Researcher: The target is a YciI family protein from the Telluria group.

Target sequence: MQYMLLIYADENMWDAMPADERARVSDGFTEVTKKMAAAGILKGGAQLQRARTAATVRVRQGRHKIVDGPFAETKEHLGGYYLIDVPSLEEATQWAAQLPAAAMGSVEVRGLTERQSETIVNE

Starting binder: SEELRRALAQAEKNFRQAMKNLKEKVETLDMKSPEDRKKLQSIKRHVRRTFYEFMRLYGLAKAEQ

Predicted complex (target, then binder):
């Protein structure tokens, strides 16, 4: 089953971090990414640009509106993600717990839905 | 100040040791176990606490310069 690991971090704290410590944190992410790949479960992942570079698009009463910035204003912003294929939520959270963001920020673990047509189609 | 530099060095050591302990425990803890999940949350809180203290002292030391 596929799970998204959504990585949230305080961008101000990240930017203020000493360069050598930031490098160690980055190495921690790289180490876990390599383990996921070696285990054959890594399906995707990316680091995102800073939240302030985002655009939010809304449609209200038939009007398109593009608003600069992220959808939510929070202390921790979405900074990256992994897509992994593991048997259970417990296994997905085991992988998430290894990421540096699990302690210094947050990792949200959420399973992907199956499409309804794929579930209903009988052989 | 020398006192601040010493405190910062200790705070950095505390944070690194907390991260090392987390890394070691995560490899052995079972996320299916409610007891192990509680233990992991306690370890995470300690990492977060030491991280913010380190960053606080780092900011103070930088401002002195």
């Amino acid at each position: 089953m596929q799970y998204m690991l959504l990585i949230y971090a305080d961008e101000n704290m990240w930017d203020a971090m000493p360069a050598d410590e930031r490098a160690r944190v980055s190495d921690g992410f790289t180490e876990v990414t390599k383990k996921m790949a070696a285990a054959g479960i890594l399906k995707g992942g990316a680091q995102l640009q800073r939240a302030r570079t985002a655009a939010t698009v809304r449609v209200r009463q038939g009007r398109h509106k593009i608003v600069d910035g992220p959808f939510a204003e929070t202390k921790e912003h979405l900074g990256g993600y992994y897509l992994i294929d593991v048997p259970s939520l417990e296994e997905a959270t085991q992988w998430a717990a290894q990421l540096p963001a699990a302690a210094m920020g947050s990792v949200e673990v959420r399973g992907l839905t199956e499409r309804q047509s794929e579930t209903i189609v009988n052989e | 100040s020398e006192e601040l530099r010493r405190a910062l060095a200790q705070a950095e050591k505390n944070f690194r040791q907390a991260m090392k302990n987390l890394k070691e425990k995560v490899e052995t803890l079972d996320m299916k176990s409610p007891e192990d999940r509680k233990k992991l949350q306690s370890i995470k809180r300690h990492v977060r606490r030491t991280f913010y203290e380190f960053m606080r002292l780092y900011g103070l030391a930088k401002a002195e310069q």

Modeller: Every structure and binding effect here is computed rather than measured.

Researcher: Is the binder edit E27A a gain-of-affinity substitution?

Modeller: No, predicted affinity is about unchanged. Alanine gives up a salt bridge to target K35, which therefore seems dispensable. The starting design stays.

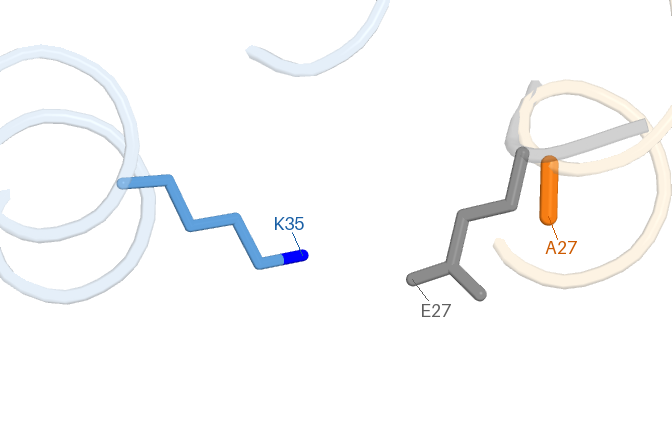
E27A beside target K35, with the old side chain gray, the new one orange and the target blue. Only one of the repeated predictions is pictured each time, with dashes for its possible hydrogen bonds; only those that persist from model to model count as bonds in the text.

Researcher: Does R16F with K44L enhance binding?

Modeller: No, predicted binding is essentially unaltered, so neither is kept. F16 trades salt bridges to target D20 and E21 for packing against E21 and R24. L44 settles onto target A102 and A103, which lysine only grazed. A loss and a gain may cancel.

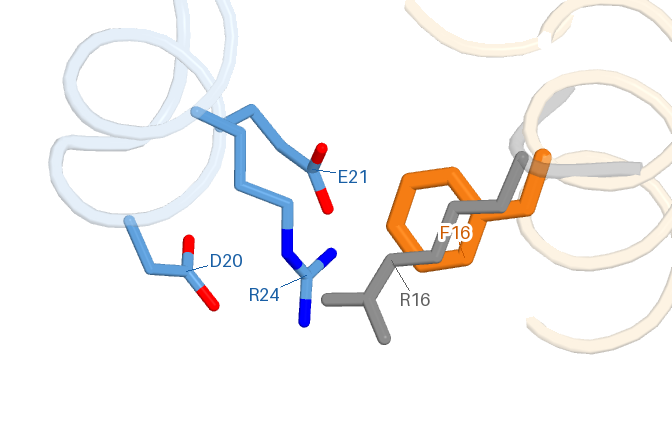
R16F beside target D20, E21 and R24.

Researcher: Is E27R with F51D an improvement or a regression?

Modeller: A large predicted regression, with no reliable placement of the binder. F51 lay against target M13, M17 and M104, greasy side chains that probably reject a charged aspartate, though R27 may contribute.

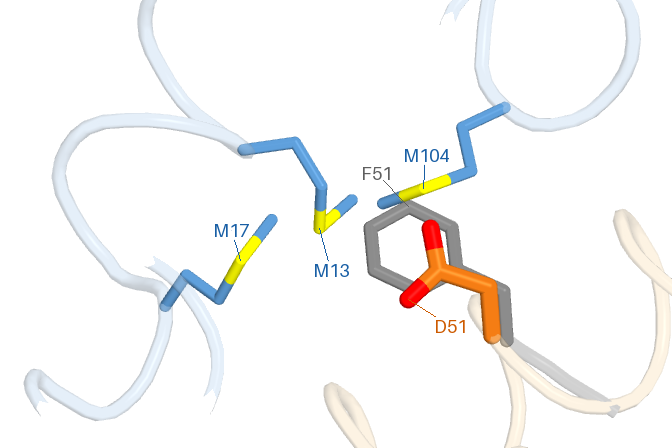
F51D laid onto the earlier pose, with target M13, M17 and M104.

Researcher: Does E27A with K44L gain affinity?

Modeller: Yes, predicted affinity improves, and both edits carry forward. L44 covers target A102 and A103, and binder L40 now meets target A97. Since E27A alone was neutral, leucine appears to make the difference here, plausibly by suiting the nonpolar alanines better than lysine.

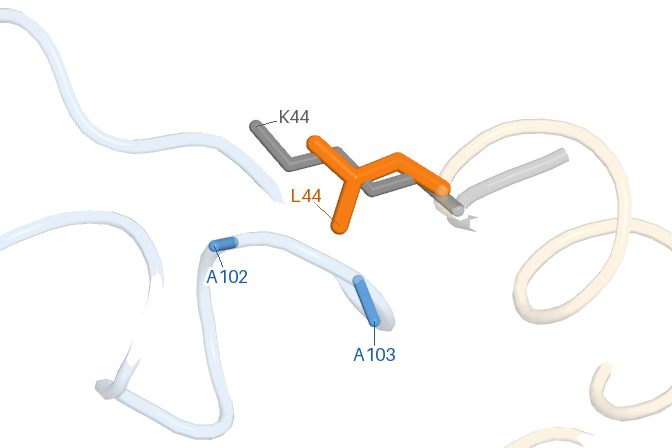
K44L beside target A102 and A103.

Researcher: Does L40W with Y58I enhance binding?

Modeller: No, modelled binding drops sharply, and no dependable complex emerges. Tryptophan may crowd target A97, while isoleucine removes the ring resting on target P18. Either could be responsible.

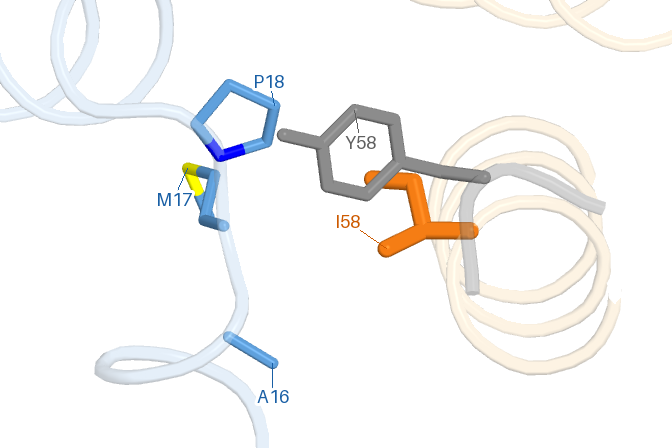
Y58I beside target A16, M17 and P18.

Researcher: Is R16D with M31A an improvement or a regression over the best design so far?

Modeller: A predicted regression. D16 forms a salt bridge with target R24 but faces the like charge of E21. A31 loses methionine's packing against target E90, T93 and Q94, and binder L29 loses its backbone hydrogen bond to that glutamine.

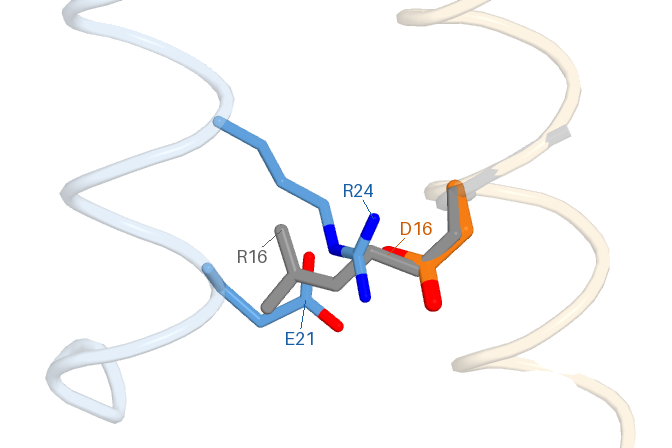
R16D with target E21 and R24, the old binder laid onto the new pose.

Researcher: Does K23F with L44F raise affinity?

Modeller: No, predicted affinity falls steeply, leaving the pose uncertain. K23 only brushed target E31, whereas L44 fitted against target A102 and A103. A ring may be too bulky there, but the two effects are not separated.

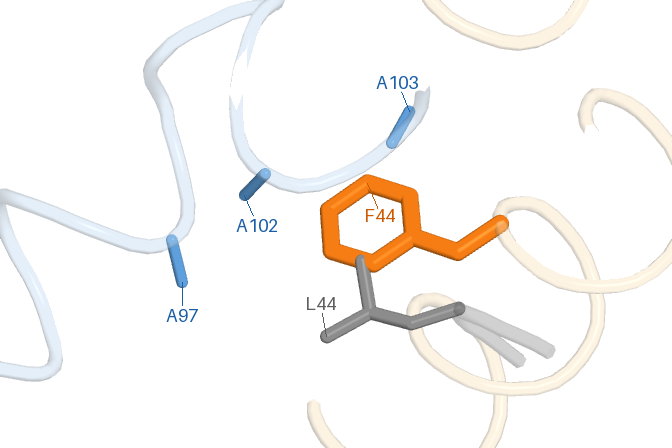
L44F beside target A97, A102 and A103.

Researcher: Does L22Q enhance binding?

Modeller: Yes, it greatly enhances predicted binding and is kept. Leucine hardly reached target A103, while glutamine hydrogen-bonds to the backbone of target A97 and L99. Its amide probably satisfies backbone groups that leucine cannot: even nonpolar residues offer polar partners.

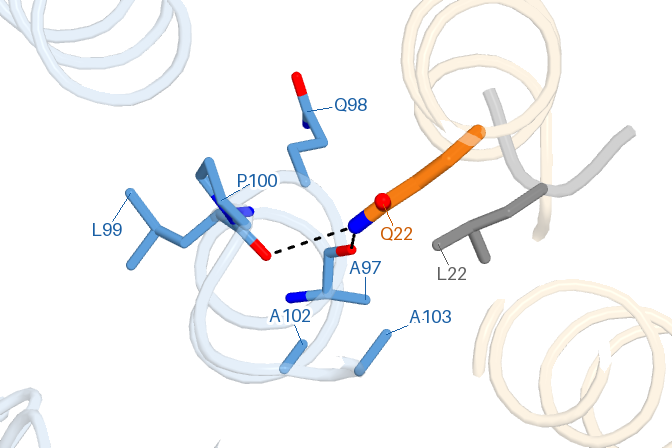
L22Q beside target A97, Q98, L99, P100, A102 and A103.

Researcher: Is E12Y with Y58Q a step forward or back?

Modeller: A step back in predicted binding. Y12 hydrogen-bonds to target E21 and R24, and Q58 still touches target P18. However, binder R16 loses its bridge to target D20, and glutamine may cover proline less well than a ring does.

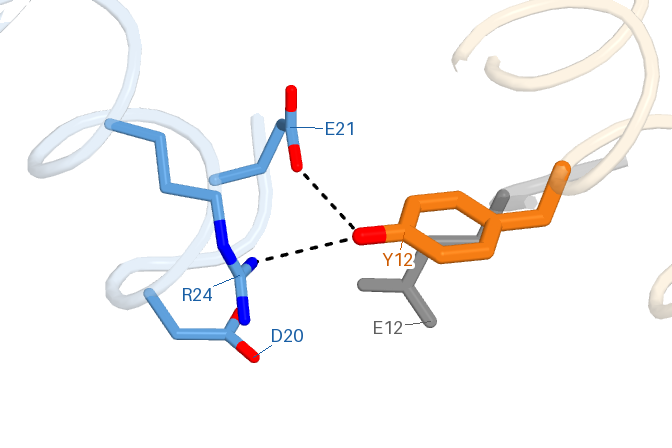
E12Y beside target D20, E21 and R24.

Researcher: Is K23N with F51N a gain in affinity?

Modeller: No, expected affinity is far lower, with no trustworthy pose. The edits remove the lysine paired with target E31 and the ring among the target's methionines. As with aspartate, a polar residue at binder position 51 is a likely cause.

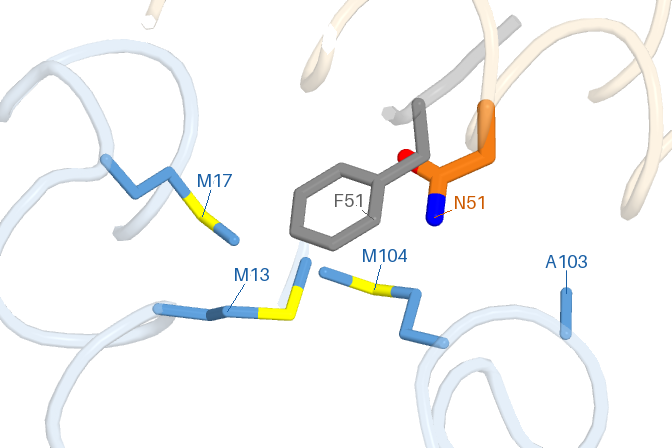
F51N beside target M13, M17, A103 and M104.

Researcher: Does R16Y with F51L strengthen binding?

Modeller: No, it greatly weakens predicted binding. Y16 lies against target R24 but loses the bridges to D20 and E21. L51 keeps target M13 and M104 but misses M17, so being hydrophobic may not suffice there.

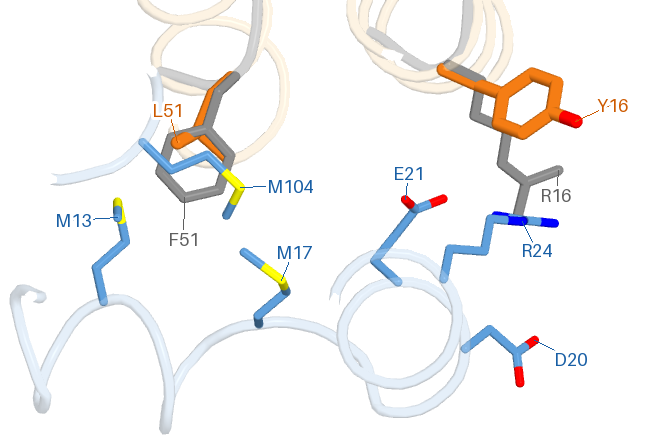
F51L and R16Y beside target M13, M17, D20, E21, R24 and M104.

Researcher: Is A27R with F54L an improvement or a regression?

Modeller: A regression, as modelled. R27 reaches target Q98 but brings positive charge near target K35. L54 loses the contacts phenylalanine made with target P18 and E21. Repulsion and lost packing may both matter.

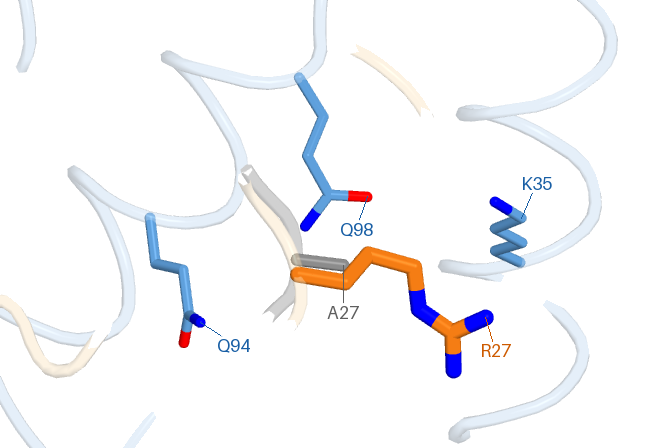
A27R beside target K35, Q94 and Q98.

Researcher: Does K32F with L44F gain affinity?

Modeller: No, computed affinity is much lower. F32 adds target T93 to its contact with E90. F44 reaches target A97, but binder L40 loses that contact and binder A27 loses its backbone hydrogen bond to target Q94. The ring may be displacing its neighbours.

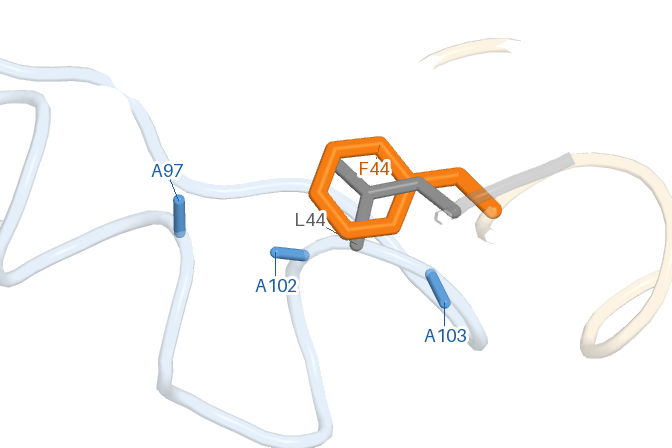
L44F with target A97, A102 and A103.

Researcher: Does G59L enhance binding?

Modeller: No, predicted binding is about the same, so glycine stays. Leucine only skims target A16, probably too lightly to matter.

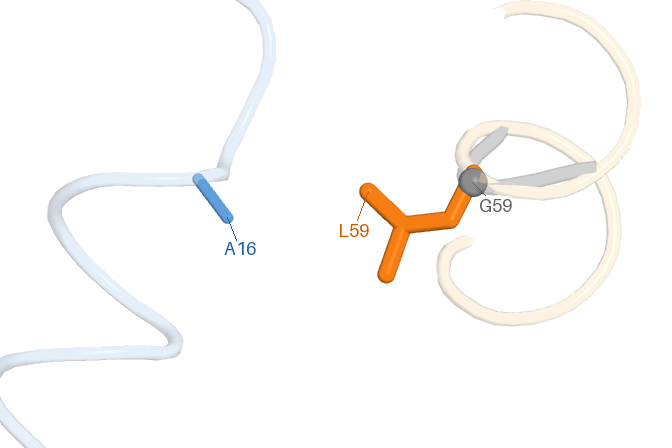
G59L beside target A16.

Researcher: How does Q22N with R48H compare with the best design so far?

Modeller: It is a large predicted regression. Asparagine, one carbon shorter than glutamine, loses the hydrogen bonds to the backbone of target A97 and L99. Histidine loses arginine's bond to the backbone of target A103. Both probably lack the reach.

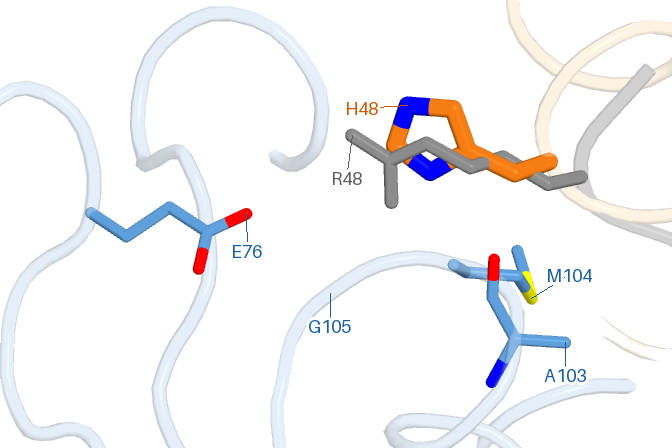
R48H beside target E76, A103, M104 and G105.

Researcher: Is L40M a gain-of-affinity substitution?

Modeller: No, predicted affinity holds level, and leucine stays. Methionine rests on target A97 just as leucine does, suggesting that either medium-sized nonpolar side chain serves.

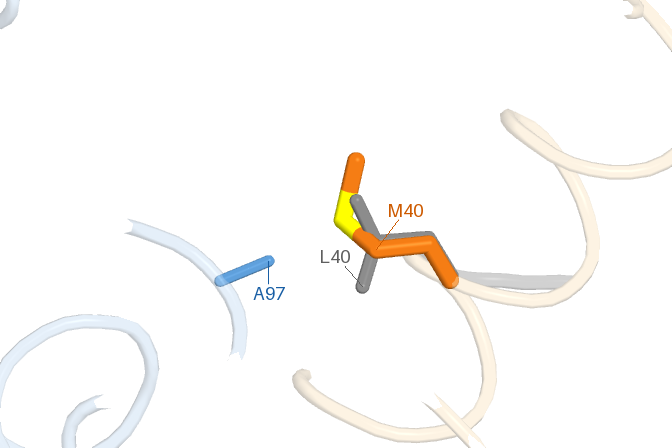
L40M beside target A97.

Researcher: Does V26G enhance binding?

Modeller: No, it greatly reduces predicted binding. Valine's packing against target A97 and Q98 largely disappears, and binder A27 loses its backbone hydrogen bond to target Q94. Glycine probably leaves a gap and may loosen the helix.

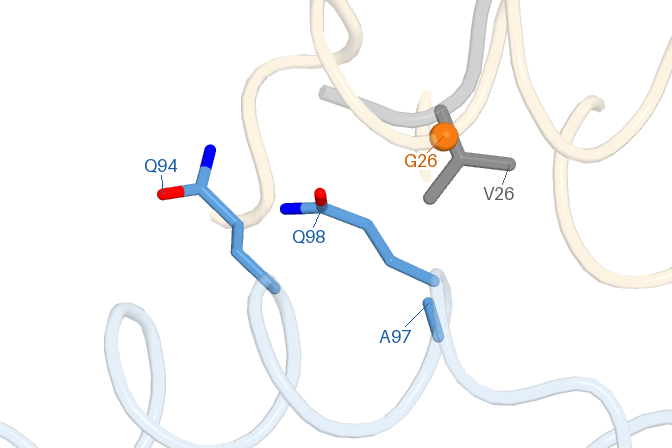
V26G beside target Q94, A97 and Q98.

Researcher: Is E12R with K23A an improvement or a regression?

Modeller: A predicted improvement, and both are kept. E12 sat near the like charges of target D20 and E21, whereas R12 forms a salt bridge with E21. A23 exchanges a bridge to target E31 for packing against Q98, and binder V26 gains a backbone hydrogen bond to target Q94. Charge matching and closer fit may both help.

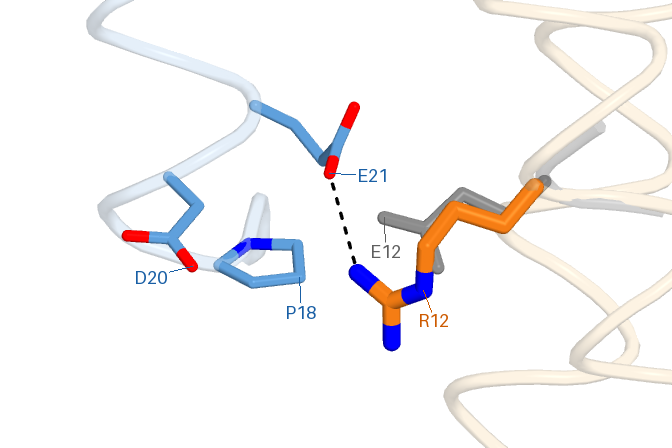
E12R beside target P18, D20 and E21.

Researcher: Does L29A with L40E raise affinity?

Modeller: No, predicted affinity falls heavily, and the binder finds no convincing position. L29 bonded to target Q94 through backbone, which alanine could in principle preserve. That makes glutamate's charge against nonpolar target A97 the likelier cause, though it is not isolated.

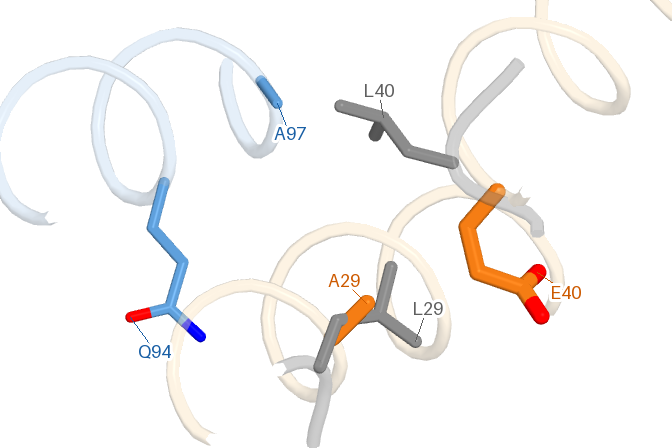
L40E and L29A laid onto the earlier pose, with target Q94 and A97.

Researcher: Which design is best overall?

Modeller: The one carrying E12R, L22Q, K23A, E27A and K44L. It is predicted to bind far better than the start, with a confidently modelled interface.

Final binder: SEELRRALAQARKNFRQAMKNQAEKVATLDMKSPEDRKKLQSILRHVRRTFYEFMRLYGLAKAEQ

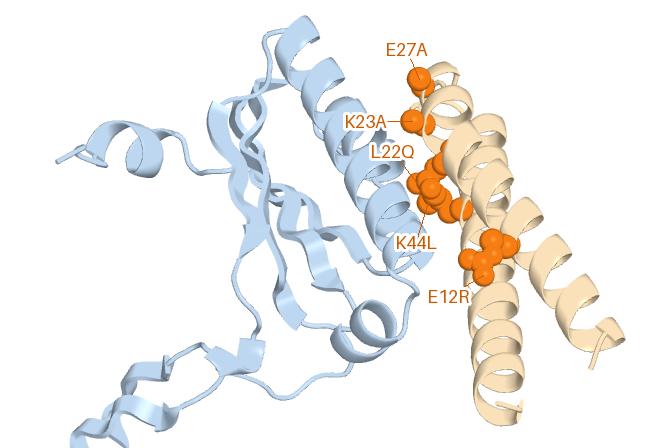
The final complex, with the target pale blue, the binder pale orange and the changed side chains as orange spheres.

Researcher: What does this target want from a binder?

Modeller: The predictions favor glutamine at binder position 22, reaching the backbone of target A97 and L99, and valine at 26 against target A97 and Q98. Single edits support both.

Mostly from paired edits, they favor binder F51 among the target's methionines, rings at 54 and 58 over target P18, and medium nonpolar side chains at 40 and 44 on the target's alanines. They also favor arginines at 12 and 16 facing target E21, binder R48 reaching the backbone of target A103, and binder M31 beside target E90 and Q94. Alanine suffices at 23 and 27.

They disfavor glycine at binder position 26, polar or smaller residues at 51, bulky rings at 40 or 44, charge at 40, and shorter side chains where a hydrogen bond must reach the target's backbone.